# Mutating a nanobody against a DUF2642 protein

The target is a DUF2642 domain-containing protein from Aneurinibacillus.

Target sequence: MMQYDKYIGKMIQLTYSDLDGELVCVVGHILYTLKNRAFVFETAEEGRQLIVYNRHVLDIKEVSTPPAFTAPEIAPDNFA

Starting nanobody, numbered sequentially: DVQLVESGGGLVQAGGSLRLSCAASGFTFSENAMYWGRQAPGKGREWVSGISSDSSTTAYASSVKGRFTISRDNAKNTLYLQMNNLKPEDTALYYCVKPGPISGFYRLRNLTFGYWGQGTQVTVSS

All structures here are computer models, and every binding effect is predicted from them rather than measured.

## Step 1: Ala33 to Glu

Q: The nanobody's Ala33, in CDR1, rests against target Asp59. Does Glu make the association less stable?

A: Yes, the predicted association is far less stable. No reliable binding pose emerges. Glu probably crowds the spot and repels the aspartate. The starting design remains the baseline.

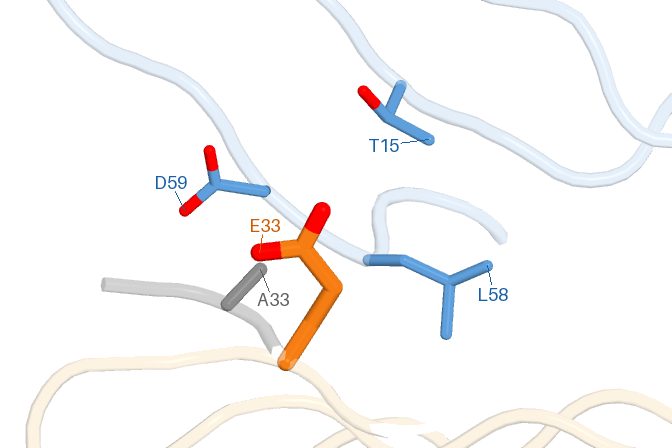
Ala33 to Glu near target Thr15, Leu58 and Asp59, with the old side chain gray, the new one orange and target residues blue. Here and below, any dashes link polar atoms that lie close in one sampled model; the text counts only contacts that most of the models share.

## Step 2: Pro99 to Lys

Q: Pro99, in CDR3, only grazes target Asp59. Which way does Lys shift affinity?

A: Neither way; predicted affinity is about unchanged. Lys reaches target Cys25, and binder Arg107 meets target Val24, but the added contacts bring no clear benefit. Pro stays.

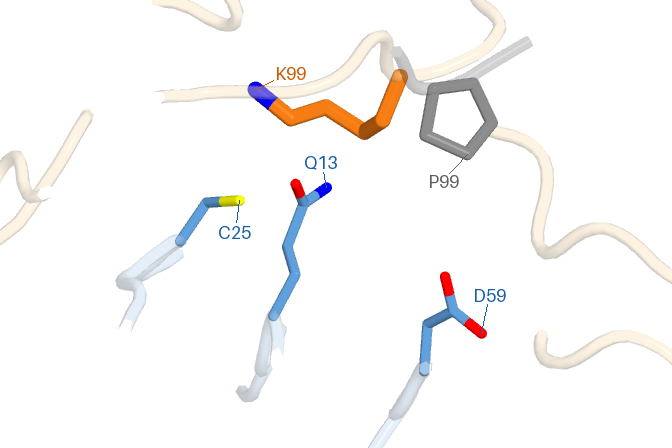
Pro99 to Lys, with target Gln13, Cys25 and Asp59.

## Step 3: Ile51 to Met

Q: Ile51, in CDR2, brushes target Leu58. What verdict would you give Met?

A: Neutral; predicted binding is flat. Met touches that leucine just as lightly, suggesting a peripheral position. Ile stays.

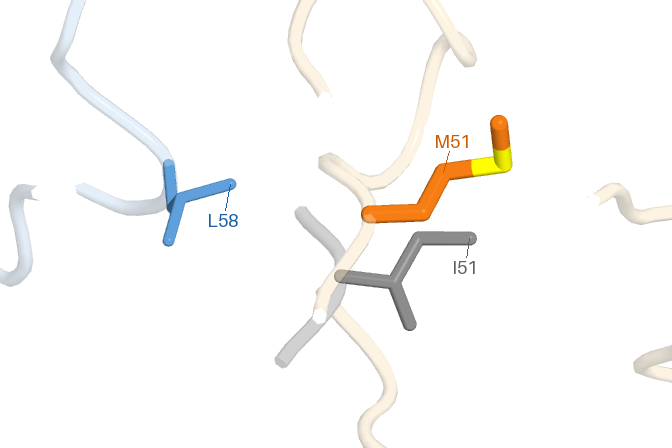
Ile51 to Met, with target Leu58.

## Step 4: Ser103 to Gly, Tyr115 to Phe

Q: In CDR3, Ser103 has no lasting target contact, and Tyr115 skims target Phe69. Does mutating both help or hurt?

A: It hurts predicted binding, and the pair is dropped. The pose becomes uncertain, which such sparse original contacts do not explain.

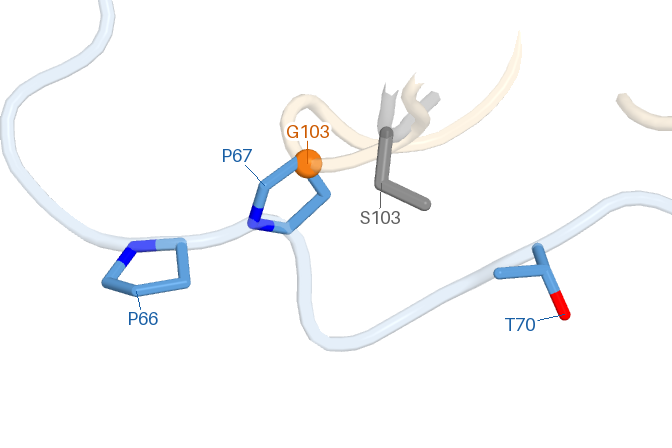
Ser103 to Gly, overlaid on the earlier pose, with target Pro66, Pro67 and Thr70.

## Step 5: Gly100 to His, Phe113 to Ile

Q: In CDR3, Gly100's backbone hydrogen-bonds to target Gln13, while Phe113 lies against target Cys25. How does this variant stack up against the baseline?

A: Behind it in predicted binding, with no dependable pose. Added bulk at 100 or the lost ring at 113 could be responsible. Neither is kept.

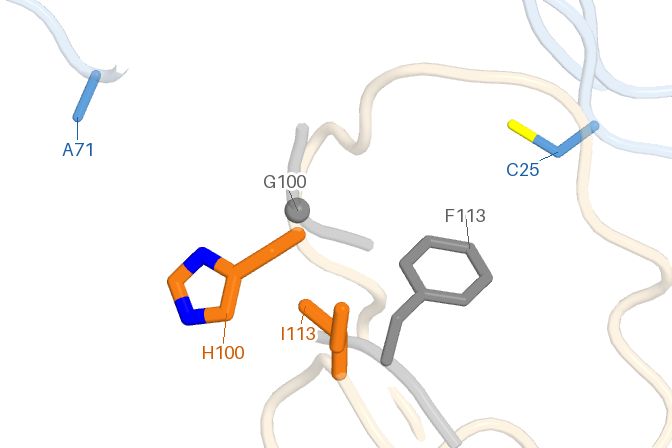
Gly100 to His and Phe113 to Ile, with target Cys25 and Ala71.

## Step 6: Ser52 to Gly, Ser103 to Thr

Q: Ser52, in CDR2, sits against target Leu58; Ser103 has no regular partner. True or false: these mutations strengthen binding.

A: False; predicted binding gets weaker, and both serines stay. The model settles on no clear pose. Gly may give up useful packing, though Thr could also contribute.

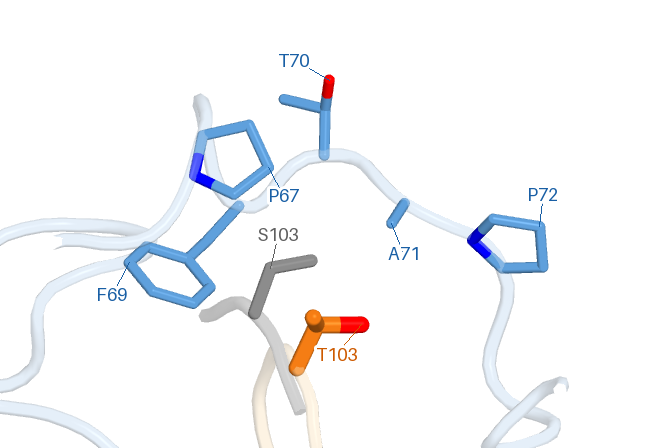
Ser103 to Thr, with target Pro67, Phe69 and Thr70.

## Step 7: Ala33 to His

Q: Ala33 still lies against target Asp59. Does His make the association less stable?

A: Yes, much less stable in the prediction, again without a trustworthy pose. Since His lacks Glu's negative charge, limited room is the likelier shared explanation. Ala stays.

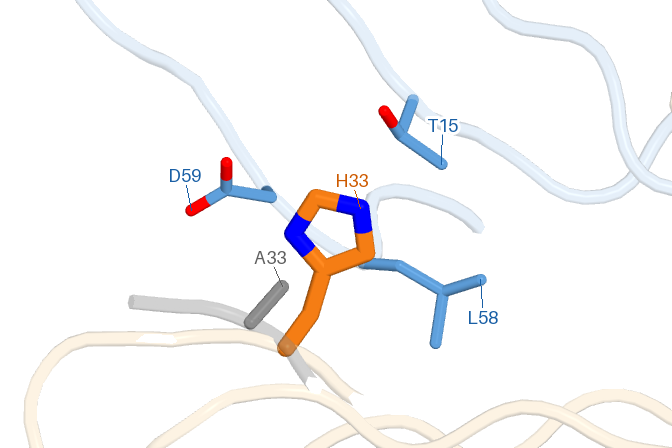
Ala33 to His, with target Thr15, Leu58 and Asp59.

## Step 8: Ser52 to Asp, Phe105 to Tyr

Q: Ser52 contacts target Leu58, and CDR3's Phe105 covers target Val24 and Val26. Which way does this pair shift affinity?

A: Downward; predicted affinity drops sharply, and the pair is discarded. No convincing pose remains. Both mutations add polarity beside hydrophobic side chains, so either could be costly.

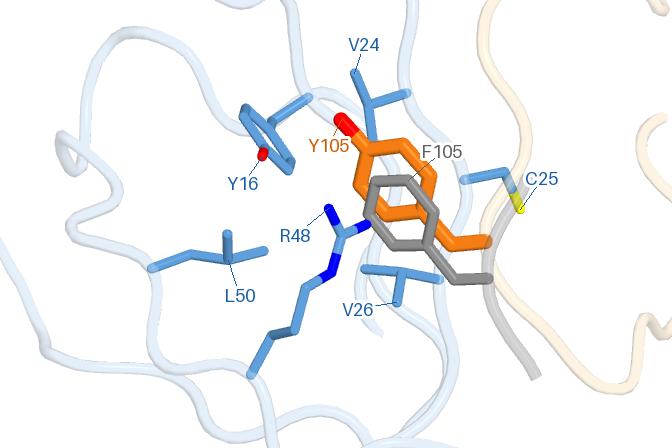
Phe105 to Tyr, with target Val24, Cys25 and Val26.

## Step 9: Thr57 to Asn

Q: Thr57, in CDR2, touches target His56, Val57 and Leu58 and hydrogen-bonds to that valine's backbone. What verdict would you give Asn?

A: Very favourable; predicted binding goes up greatly, making this the new baseline. Asn hydrogen-bonds to the backbones of target Asn54 and Val57 and leans on target Arg55. Its amide, able to donate and accept hydrogen bonds together, probably suits this exposed backbone better than a lone hydroxyl.

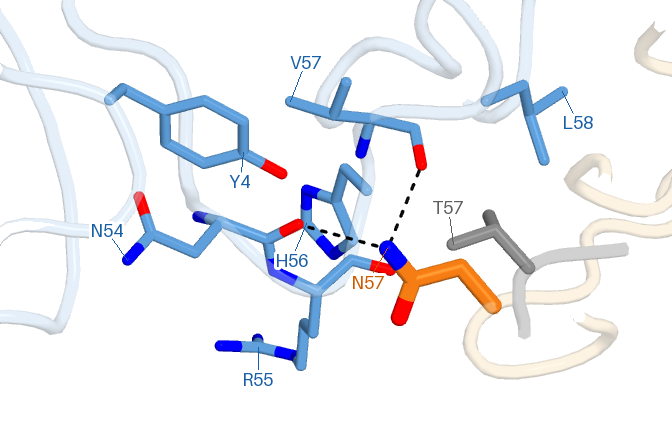
Thr57 to Asn, with target Asn54, Arg55, His56, Val57 and Leu58.

## Step 10: Ser52 to Thr, Phe105 to Tyr

Q: Ser52 still meets target Leu58, but in the new baseline Phe105 nestles against target Val27, Ala44, Glu45 and Pro67. Does this pair help or hurt?

A: It hurts predicted binding badly and is dropped. Thr keeps the leucine contact, while Tyr only grazes target Cys25. Binder Glu31 loses its backbone hydrogen bond to target Lys61, and binder Ile102 leaves target Val26. A disturbed CDR3 is plausible, though neither mutation is isolated.

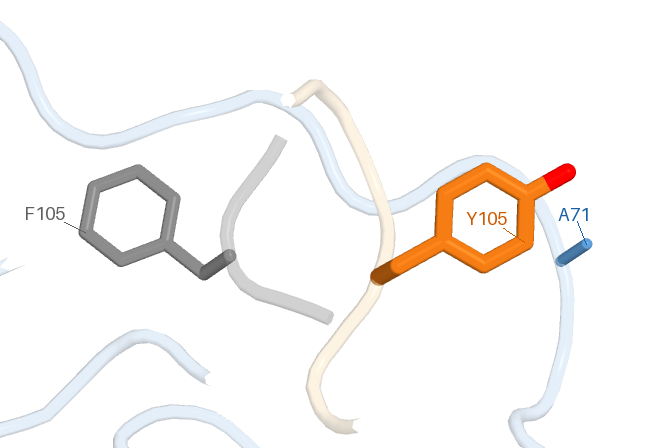
Phe105 to Tyr, with the old binder overlaid on the new pose, near target Ala71.

## Step 11: Gly100 to Glu

Q: Gly100 hydrogen-bonds through its backbone to target Gln13. How does the Glu variant compare with the baseline?

A: Roughly level in predicted binding, so Gly stays. The pose shifts, leaving Glu scarcely touching the glutamine. Binder Tyr106 gains a backbone hydrogen bond with target Val27 and packing against target Ala44 and Pro67. Binder Glu31, Ile102 and Phe113 lose contacts, apparently cancelling the gain.

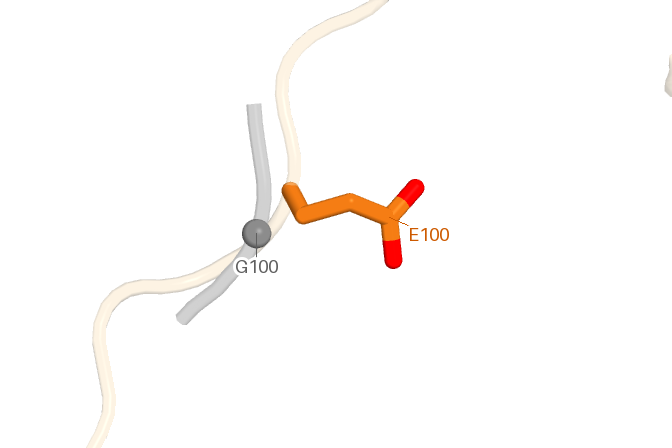
Gly100 to Glu, with no target residue close enough to draw.

## Step 12: Asn32 to Lys, Phe105 to Tyr

Q: Asn32, in CDR1, lightly touches target Lys61; Phe105 occupies the patch around target Val27 and Pro67. True or false: this pair strengthens binding.

A: False; predicted binding is far weaker, and neither is kept. The new Lys sits near target Lys61, where like charges probably repel. Tyr moves to target Val26 and Thr43, and binder Glu31 and Phe113 lose contacts. Tyr105 recurs in heavy losses, but always with a second mutation.

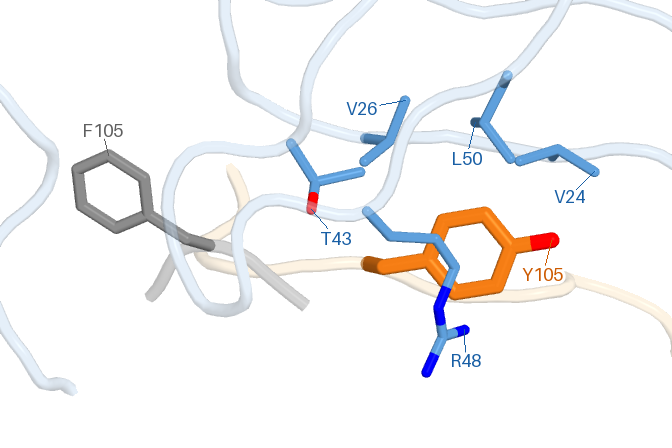
Phe105 to Tyr, with the old binder overlaid on the new pose, near target Val24, Val26 and Thr43.

## Step 13: Pro101 to Leu, Thr112 to Val

Q: In the baseline's CDR3, Pro101 just reaches target Gln13, and Thr112 skims target Phe79. Does this pair make the association less stable?

A: No, the predicted association becomes more stable, and both mutations enter the baseline. Leu packs against target Gln13 and Lys61, while Val only brushes target Leu23. The pose shifts, bringing binder Pro99 and Lys98 near target Lys61 and binder Phe105 onto target Phe79; binder Glu31, Ile102 and Phe113 give up contacts. Leu's reach may help, but Val's share is unknown.

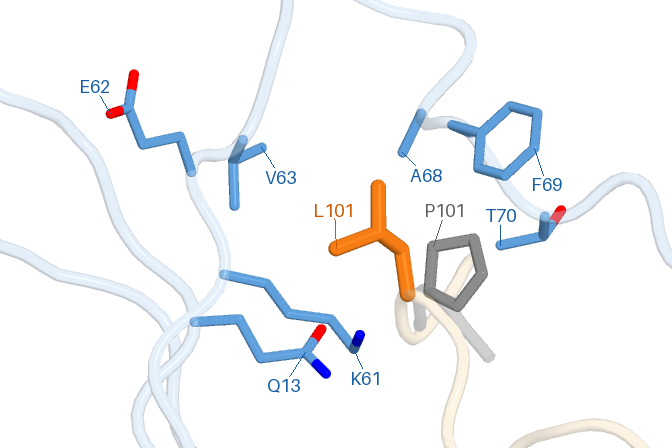
Pro101 to Leu, with target Gln13, Lys61 and Val63.

## Step 14: Leu101 to Phe

Q: Leu101 lies across target Gln13 and Lys61. Which way does Phe shift affinity?

A: Neither way; expected affinity holds about steady, and Leu stays. The ring keeps target Lys61 and trades target Gln13 for Val63, while binder Phe105 leaves target Phe79. Either large hydrophobic side chain seems to fit.

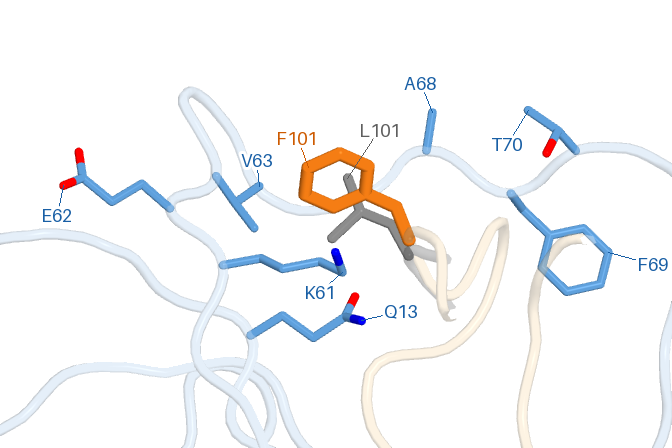
Leu101 to Phe, with target Gln13, Lys61 and Val63.

## Step 15: Gly100 to Gln, Val112 to Tyr

Q: Gly100 has its backbone bond to target Gln13, and Val112 grazes target Leu23. What verdict would you give this pair?

A: Very unfavourable; predicted binding falls steeply, and the pair is dropped. Tyr finds target Phe79, but the new Gln hardly touches target Gln13. In the shifted pose, binder Pro99 leaves target Lys61 and binder Ile102 leaves target Val27. The new aromatic contact may come at the loop's expense.

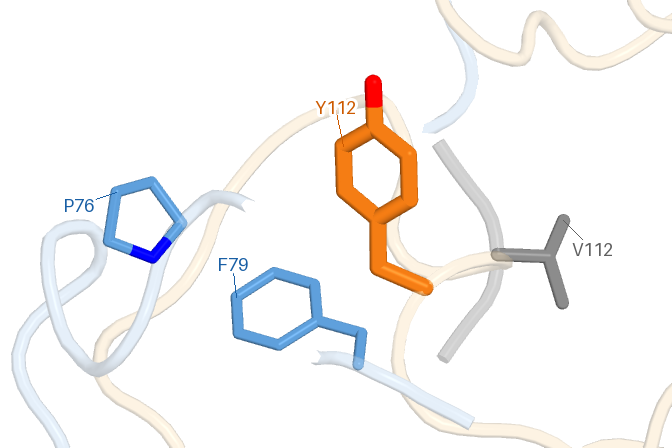
Val112 to Tyr, with the old binder overlaid on the new pose, near target Pro76 and Phe79.

## Step 16: Gly100 to Glu, Phe105 to Arg

Q: Gly100 bonds to target Gln13, and Phe105 rests on target Phe79. Does this pair help or hurt?

A: It helps predicted binding, and both are kept. Glu retains the backbone bond, while Arg only skims target Pro67 and Ala80. Binder Tyr106 gains packing on target Val27, and binder Lys98 no longer sits near target Lys61, perhaps easing repulsion. Glu alone was neutral on an earlier baseline, so the gain may depend on Arg or on the intervening mutations.

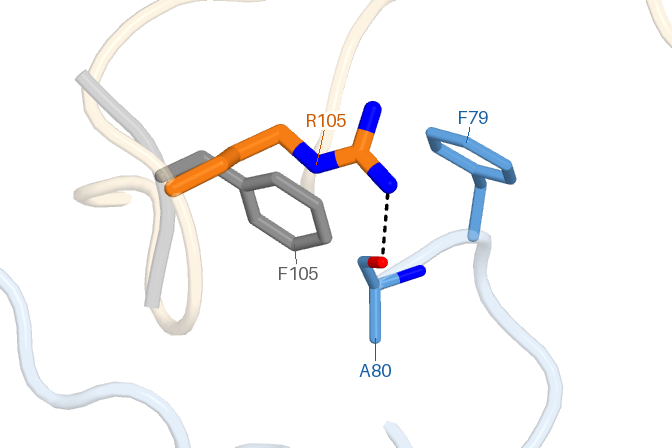
Phe105 to Arg, with target Phe79 and Ala80.

## What this target wants

The best design carries Asn57, Glu100, Leu101, Arg105 and Val112. It is predicted to bind far better than the start, with a confidently modelled interface.

Final sequence: DVQLVESGGGLVQAGGSLRLSCAASGFTFSENAMYWGRQAPGKGREWVSGISSDSSNTAYASSVKGRFTISRDNAKNTLYLQMNNLKPEDTALYYCVKPELISGRYRLRNLVFGYWGQGTQVTVSS

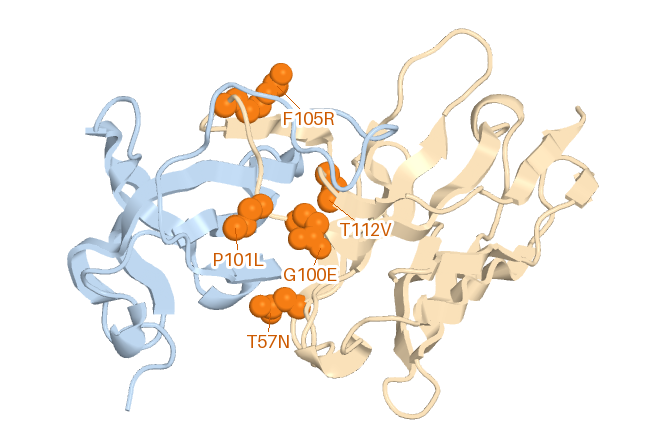
The final complex, with the target pale blue, the binder pale orange and the changed side chains as orange spheres.

The predictions favor a CDR3 that pairs backbone to backbone with the target's strand: binder Tyr106, Leu108 and Asn110 bond to target Val27, Cys25 and Leu23, respectively. Binder Arg109 forms salt bridges with target Asp18 and Glu22, and the binder backbone at 100 and 102 bonds to target Gln13. Hydrophobic packing surrounds these bonds, with binder Ile102 on target Cys25 and Val27, binder Tyr35 and Trp47 on target Leu23, and binder Leu111 and Phe113 on target Phe79.

The clearest preferences on the nanobody are an amide at 57, facing exposed target backbone, and a small side chain at 33, beside target Asp59. Leu or Phe suits 101, and 105 need not be aromatic.

The predictions argue against bulk at 33. More tentatively, because these mutations only came in pairs, they disfavor replacing Ser52 or Ser103, Lys at 32 near target Lys61, and Tyr at 105 or 112.